Mutating a helical minibinder against a bacterial GAF domain-containing protein

The binder covered a mixed surface on its target, a bacterial GAF domain-containing protein. Hydrophobic side chains from a strand, a helix and a loop formed one patch, with glutamines and a lysine around it and a cluster of acidic residues to one side. The 90-residue minibinder faced this surface mainly with its second and third helices.

Target sequence: MELLIKQLEELISPNEWFVTNLSNASALMMDVIDDISWVGFYVMRAGELVLGPFQGKVACTHIKVGKGACGVCVQGDQTILIEDVSTFPGYIACDAEAKSEIVVPLHDEEGKVIAVLDVDSNSLARFGDQEQELFEALGKVLEKSLWSEKVDA

Starting binder: GEEEEKARLVEKFKEAIVELDKLIKELEEKAKKSKKFAELYDLHYGAFYWAKVNARRAIERAGSWTAERLRRELAVARRFIEKLRKALAR

The two are predicted to dock like this:
């Protein structure tokens, strides 16, 4: 777990465009983390989540705040850990084969949710306490890439 | 020490669940009388559901979680409660 965090810290360049950083991050996570089918980001734009860099099958392009796992994550500012997507009220099934999911909020420097890290698996209950700690730590590394975007005027 | 702090944090999670139940009930009553609040209820249902799930999990896992993790999770629950209070006050 700590090795992947250090690998991402070394991979992410603070002066690099967030799309570059998060694209490489998605690729590394897909390569290193066993038994996941999708990993990527949705970024807040004009009041809704819009598909960002990812690895995996074609996905939903827009998600409203409060809807689906990603929308609930943004609205509540909390990690959403779903052991079985078939039990989630109002689940948005962008991939019919996904069975479990974890969604982690990413924050700006003021603590506002500006994106989510979303990870799916085709296995039930793929994500537990250890995975939550891992992905929350990865989120803290990765959210910094979105902070440098705000420097452009 | 840490075990005493964890016990205090567990009590605060229990308080958060009670507050969420109160706010949910208040929103449900307003939703019966207002399309605006009915839409607000629909919008927030997922978030308050998961806030309770996460708070219950923190109580159940307190023995294996650190006090620091419990503090972080409690702060998240409290920020959501405050957002809901503000939305209800309008």

All structures and binding outcomes here were computed, and none was checked by experiment. Each round mutated the incumbent, meaning the best binder up to that point.

Round 1 tested Ala47Lys in helix 2, where the alanine rested against target Gln75 and made a backbone hydrogen bond to target Gln78. Predicted affinity fell sharply. The variant could not be placed reliably, so its contacts were unknown, but a long, charged side chain may not have fitted this close approach.

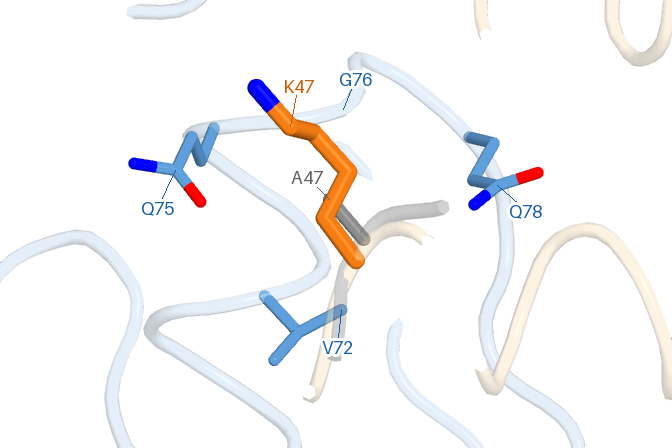
Binder mutation Ala47Lys, with the old side chain gray, the new one orange, and target Val72, Gln75, Gly76 and Gln78 blue. The close-ups each come from a single predicted structure, whose polar contacts are dashed; the description keeps to bonds found in a majority of the models.

In round 2, Arg57Ser replaced a helix 2 arginine that formed a salt bridge with target Asp129 and a hydrogen bond with target Gln132. The variant was predicted to bind worse. Its placement was uncertain, though serine, short and neutral, probably could not replace either interaction.

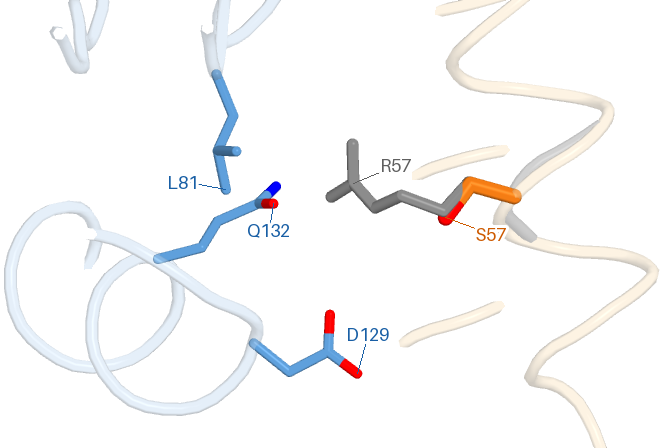
Arg57Ser overlaid on the earlier design's pose, with target Leu81, Asp129 and Gln132.

Round 3 combined Asp42Glu+Tyr45Phe in helix 2. The aspartate had paired with target Lys67, and the tyrosine had leaned on target Pro89. Predicted affinity was essentially unchanged, and the incumbent stayed. Both new side chains only grazed those partners, suggesting that neither original contact was critical.

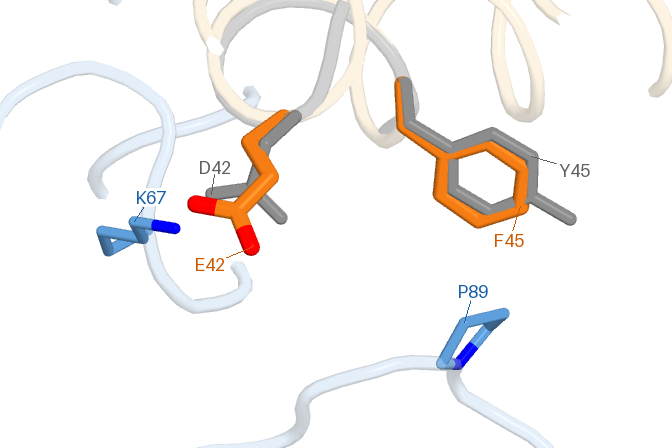
Asp42Glu+Tyr45Phe beside target Lys67 and Pro89.

Arg69Glu followed in round 4. This helix 3 arginine hydrogen-bonded to target Gln132 and lay against target Glu133 in a salt bridge. Predicted affinity decreased greatly. No dependable complex emerged; a carboxylate here would plausibly be repelled by the acidic cluster.

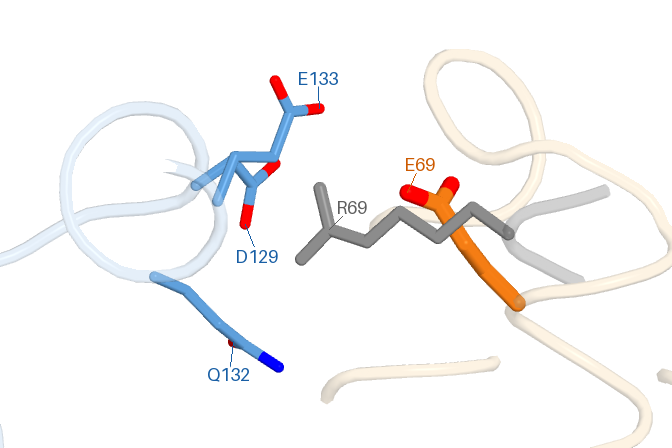
Arg69Glu with target Asp129, Gln132 and Glu133.

Round 5 introduced Gly46Val at a helix 2 glycine in faint contact with target Val72. Predicted affinity fell. The binding geometry was unresolved, but valine branches close to the backbone and may have been awkward to accommodate here.

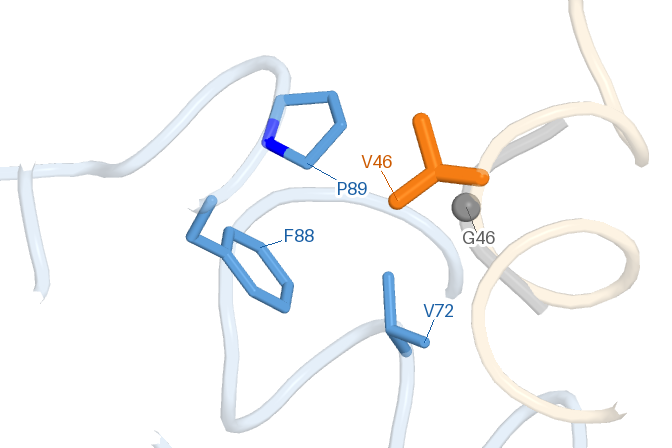
Gly46Val near target Val72, Phe88 and Pro89.

Round 6 tried Arg61Pro+Lys83Arg. The helix 2 arginine had a salt bridge to target Asp129, while the helix 3 lysine just brushed target Gln75. The double mutant was predicted to bind worse. It had no trustworthy placement. Proline removed a charge and might have distorted the helix, although the two mutations were not separated.

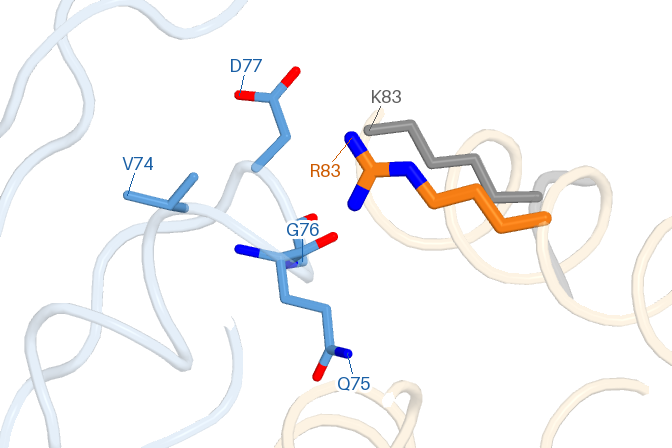
Lys83Arg superimposed on the earlier pose, with target Val74, Gln75, Gly76 and Asp77.

In round 7, Arg72Tyr+Arg79His changed helix 3 arginines that formed salt bridges with target Glu133 and Asp77, respectively. Predicted affinity decreased. New contacts could not be assigned, but weaker charge pairing at either site was a reasonable explanation.

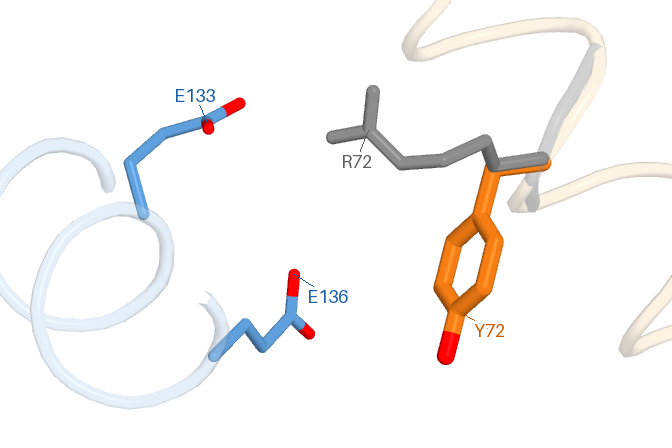
Arg72Tyr laid over the earlier pose, beside target Glu133 and Glu136.

Round 8 applied Asp42Gln+Arg57Leu to helix 2, where the aspartate paired with target Lys67 and the arginine engaged target Asp129 and Gln132. Predicted affinity fell steeply. The model left the binder's position in doubt. Neither replacement could form a salt bridge, and losing both pairings may have compounded the cost.

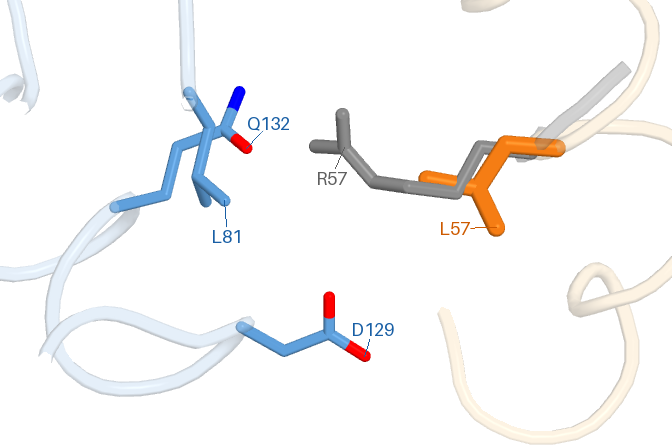
Arg57Leu overlaid on the earlier pose, with target Leu81, Asp129 and Gln132.

Round 9 made Arg79Ile alone, at the helix 3 arginine paired with target Asp77. The variant was predicted to bind far worse. Without a reliable structure, the cause could have been the lost charge, a branched hydrophobic group beside an acid, or both.

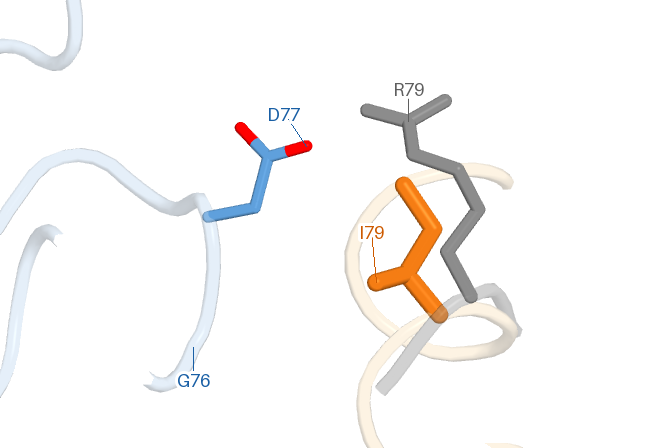
Arg79Ile set on the earlier pose, near target Gly76 and Asp77.

In round 10, Phe80Lys replaced a helix 3 ring that lightly touched target Gln75 and Gly76. A large decrease in predicted affinity followed. No convincing arrangement was found, and such light contacts did not explain the loss. The ring may have supported the binder's own fold.

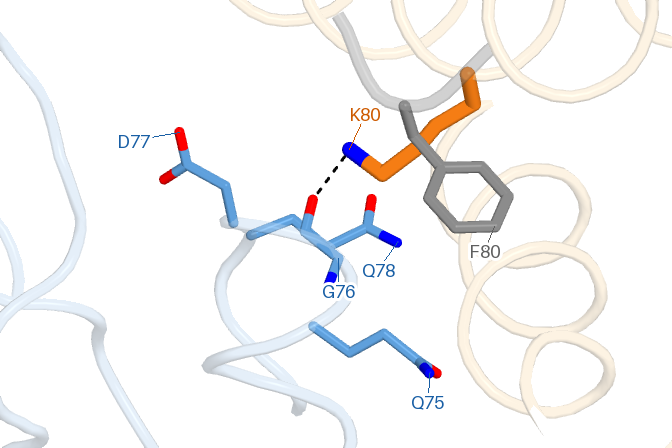
Phe80Lys with target Gln75, Gly76, Asp77 and Gln78.

Round 11 tested Arg57Leu+Glu73Gln. The arginine had engaged target Asp129 and Gln132, and the helix 3 glutamate sat near the like-charged target Glu136. Predicted affinity fell, leaving the starting design as incumbent. The placement was again uncertain; any relief of repulsion apparently did not make up for losing the arginine.

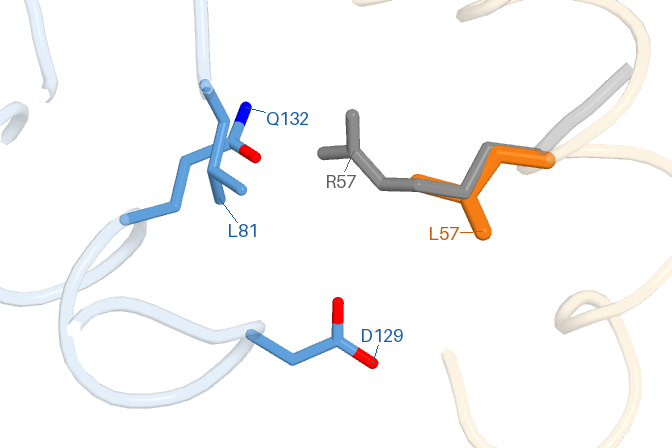
Arg57Leu superimposed on the earlier pose, beside target Leu81, Asp129 and Gln132.

Round 12 combined Trp50Phe+Arg69Trp. The helix 2 tryptophan covered target Val72, Ile80, Leu81, Ile82 and Phe88, and the arginine bonded to target Gln132 and Glu133. Predicted affinity rose sharply, and this variant became the incumbent. Binder Phe50 sat against target Ile80, Ile82 and Phe88, while binder Trp69 spread across target Asp129, Gln132 and Glu133.

Elsewhere, binder Asp42 gained a backbone hydrogen bond to target Lys67, and binder Tyr49 met target Phe88 and hydrogen-bonded to the backbone of target Thr87. Binder Ala47 lost its packing against target Gln75, and binder Asn54 its bond to the backbone of target Thr79. The broad indole may have suited the carbon stems of the target's polar side chains while the smaller ring let helix 2 resettle, but neither mutation was tested alone.

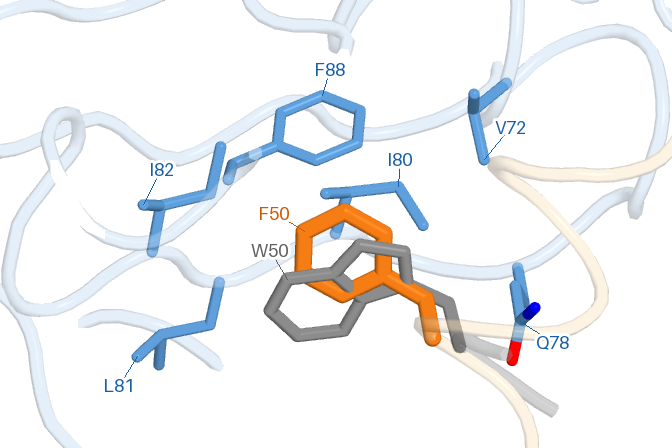
Trp50Phe among target Val72, Gln78, Ile80, Leu81, Ile82 and Phe88.

In round 13, Val76Ala shortened a helix 3 side chain lying against target Gln78. Predicted affinity increased, and the mutation was carried forward. Alanine kept that contact, although binder Arg79 lost hydrogen bonds to the backbone of target Gly76 and Asp77. The contacts did not explain the gain; alanine's small size or stronger preference for helices may have helped.

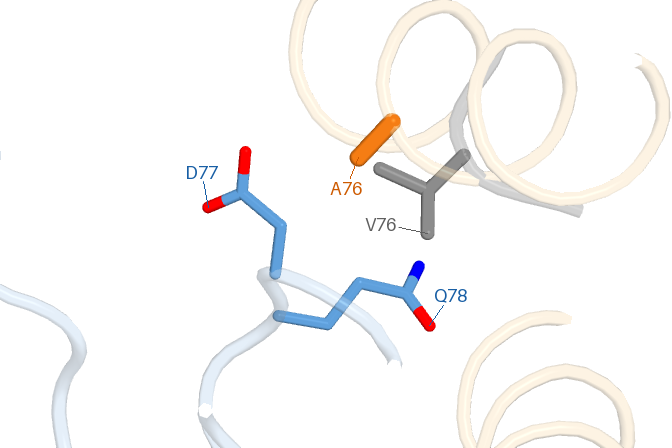
Val76Ala next to target Asp77 and Gln78.

Round 14 tried Leu43Phe in helix 2, where the leucine by then nestled against target Val65 and Gln75. The variant was predicted to bind worse. Phenylalanine reached the same partners, so its rigid ring perhaps matched their shape less well.

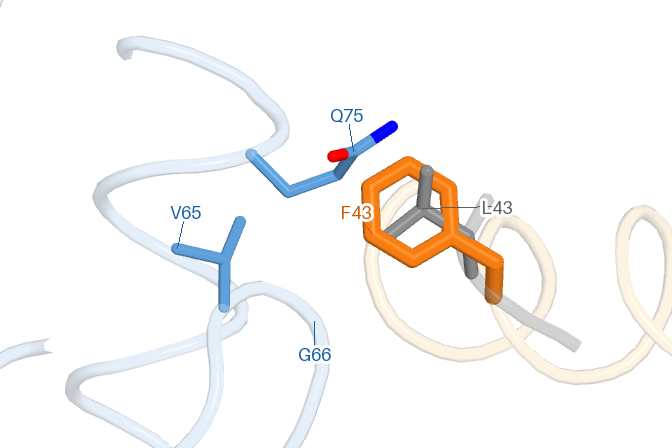
Leu43Phe with target Val65, Gly66 and Gln75.

Phe50Trp+Arg61Lys came in round 15. In the incumbent, the phenylalanine contacted target Val72, Ile80, Ile82 and Phe88, and the arginine paired with target Asp129. Predicted affinity held about level, so neither mutation was kept. Tryptophan added target Leu81, lysine lay along target Asp129 and preserved the salt bridge, and binder Ala76 lost touch with target Gln78. Either ring seemed acceptable, which hinted, without proving it, that Arg69Trp had mattered more in round 12.

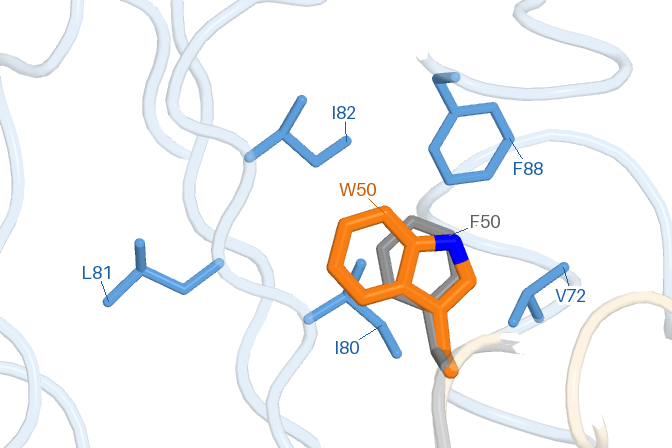
Phe50Trp among target Val72, Ile80, Leu81, Ile82 and Phe88.

Round 16 made Leu43Tyr, again at the leucine touching target Val65 and Gln75. Predicted affinity decreased. Tyrosine kept those neighbours and added no hydrogen bond. Together with round 14, this suggested that the site preferred leucine's aliphatic shape to an aromatic ring.

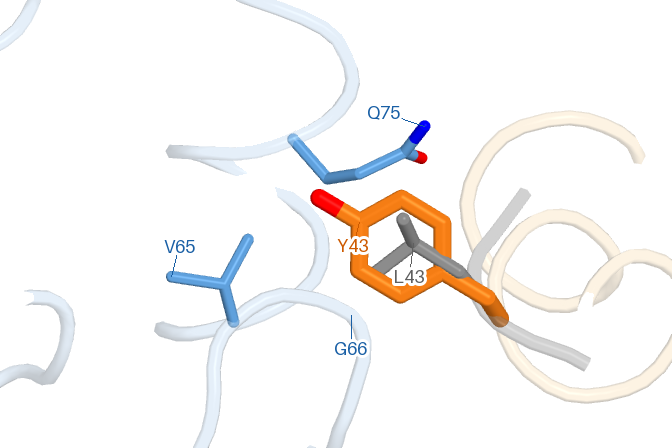
Leu43Tyr beside target Val65, Gly66 and Gln75.

In round 17, Glu73Met replaced the helix 3 glutamate near target Glu136. Predicted affinity fell. Methionine found no lasting partner. Binder Trp69 gained a hydrogen bond to target Glu136 and binder Arg79 a salt bridge to target Asp77, while binder Ala76 parted from target Gln78. Despite the apparent repulsion, glutamate may have suited these polar surroundings better than a hydrophobic side chain did.

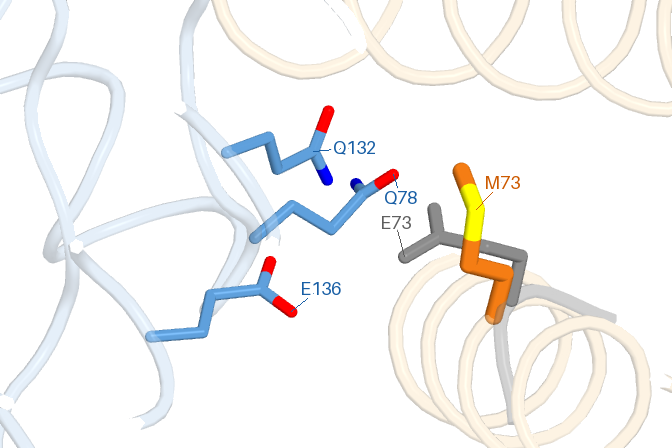
Glu73Met with target Gln78, Gln132 and Glu136.

Round 18 tested Gly46Tyr+Ala51Ser in helix 2, where the glycine skimmed target Val72 and the alanine scarcely reached target Gln78. The variant was predicted to bind better and became the incumbent. Binder Tyr46 lay against target Lys67, Pro89 and Gly90, binder Ser51 hydrogen-bonded to target Gln78, and binder Glu73 gained a hydrogen bond to target Gln132. Tyrosine may have reached loops that valine could not in round 5, though the serine and the intervening mutations prevented a clean comparison.

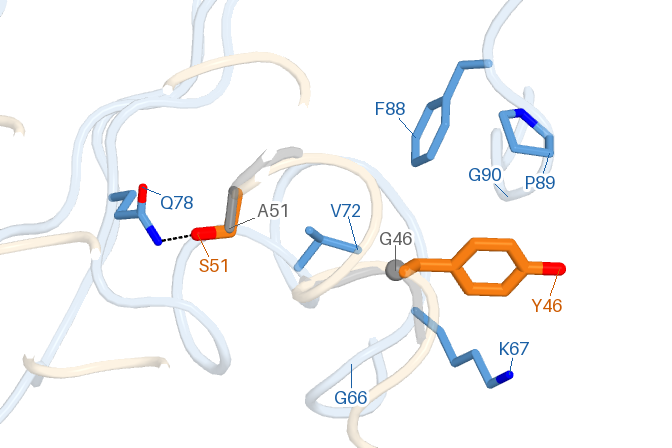
Gly46Tyr+Ala51Ser with target Lys67, Val72, Gln78, Phe88, Pro89 and Gly90.

The best design overall carried Gly46Tyr+Trp50Phe+Ala51Ser+Arg69Trp+Val76Ala. It was predicted to bind far better than the start, and its interface was modelled with confidence.

Final binder: GEEEEKARLVEKFKEAIVELDKLIKELEEKAKKSKKFAELYDLHYYAFYFSKVNARRAIERAGSWTAEWLRRELAAARRFIEKLRKALAR

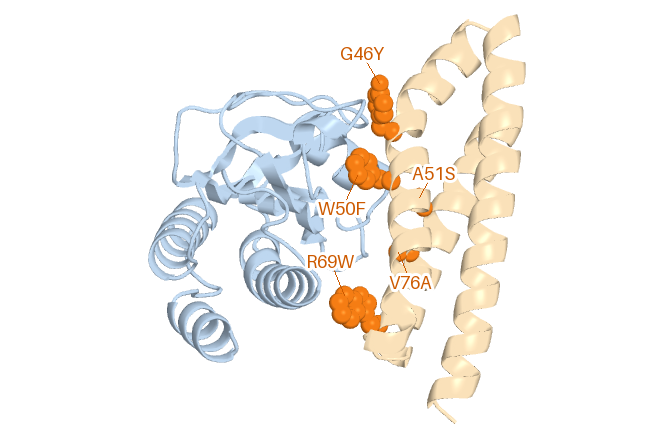
The whole final complex, with the target pale blue, the binder pale orange, and side chains that differ from the start as orange spheres.

Taken together, the predictions favored a binder with aromatic anchors supported by polar contacts. Binder position 50 took phenylalanine or tryptophan over target Ile80, Ile82 and Phe88, and tryptophan at 69 covered target Asp129, Gln132 and Glu133. Tyrosine at binder position 46 and serine at 51 were favored as a pair. Near target Gln75 and Gln78, the preferred binder residues were compact: alanine at 47 and 76, and leucine at 43. Binder His44, Asn54 and Trp65 supplied hydrogen bonds but were never varied.

The predictions also favored positive charge facing target Asp129, with arginine at binder position 57 and arginine or lysine at 61. Binder Arg79 and Phe80 were worth keeping, at least in the starting design, although the final model lacked the Arg79 salt bridge. The binder substitutions to avoid, each of which lowered predicted affinity alone, were lysine at 47 or 80, glutamate at 69, isoleucine at 79, serine at 57, valine at 46, methionine at 73, and phenylalanine or tyrosine at 43.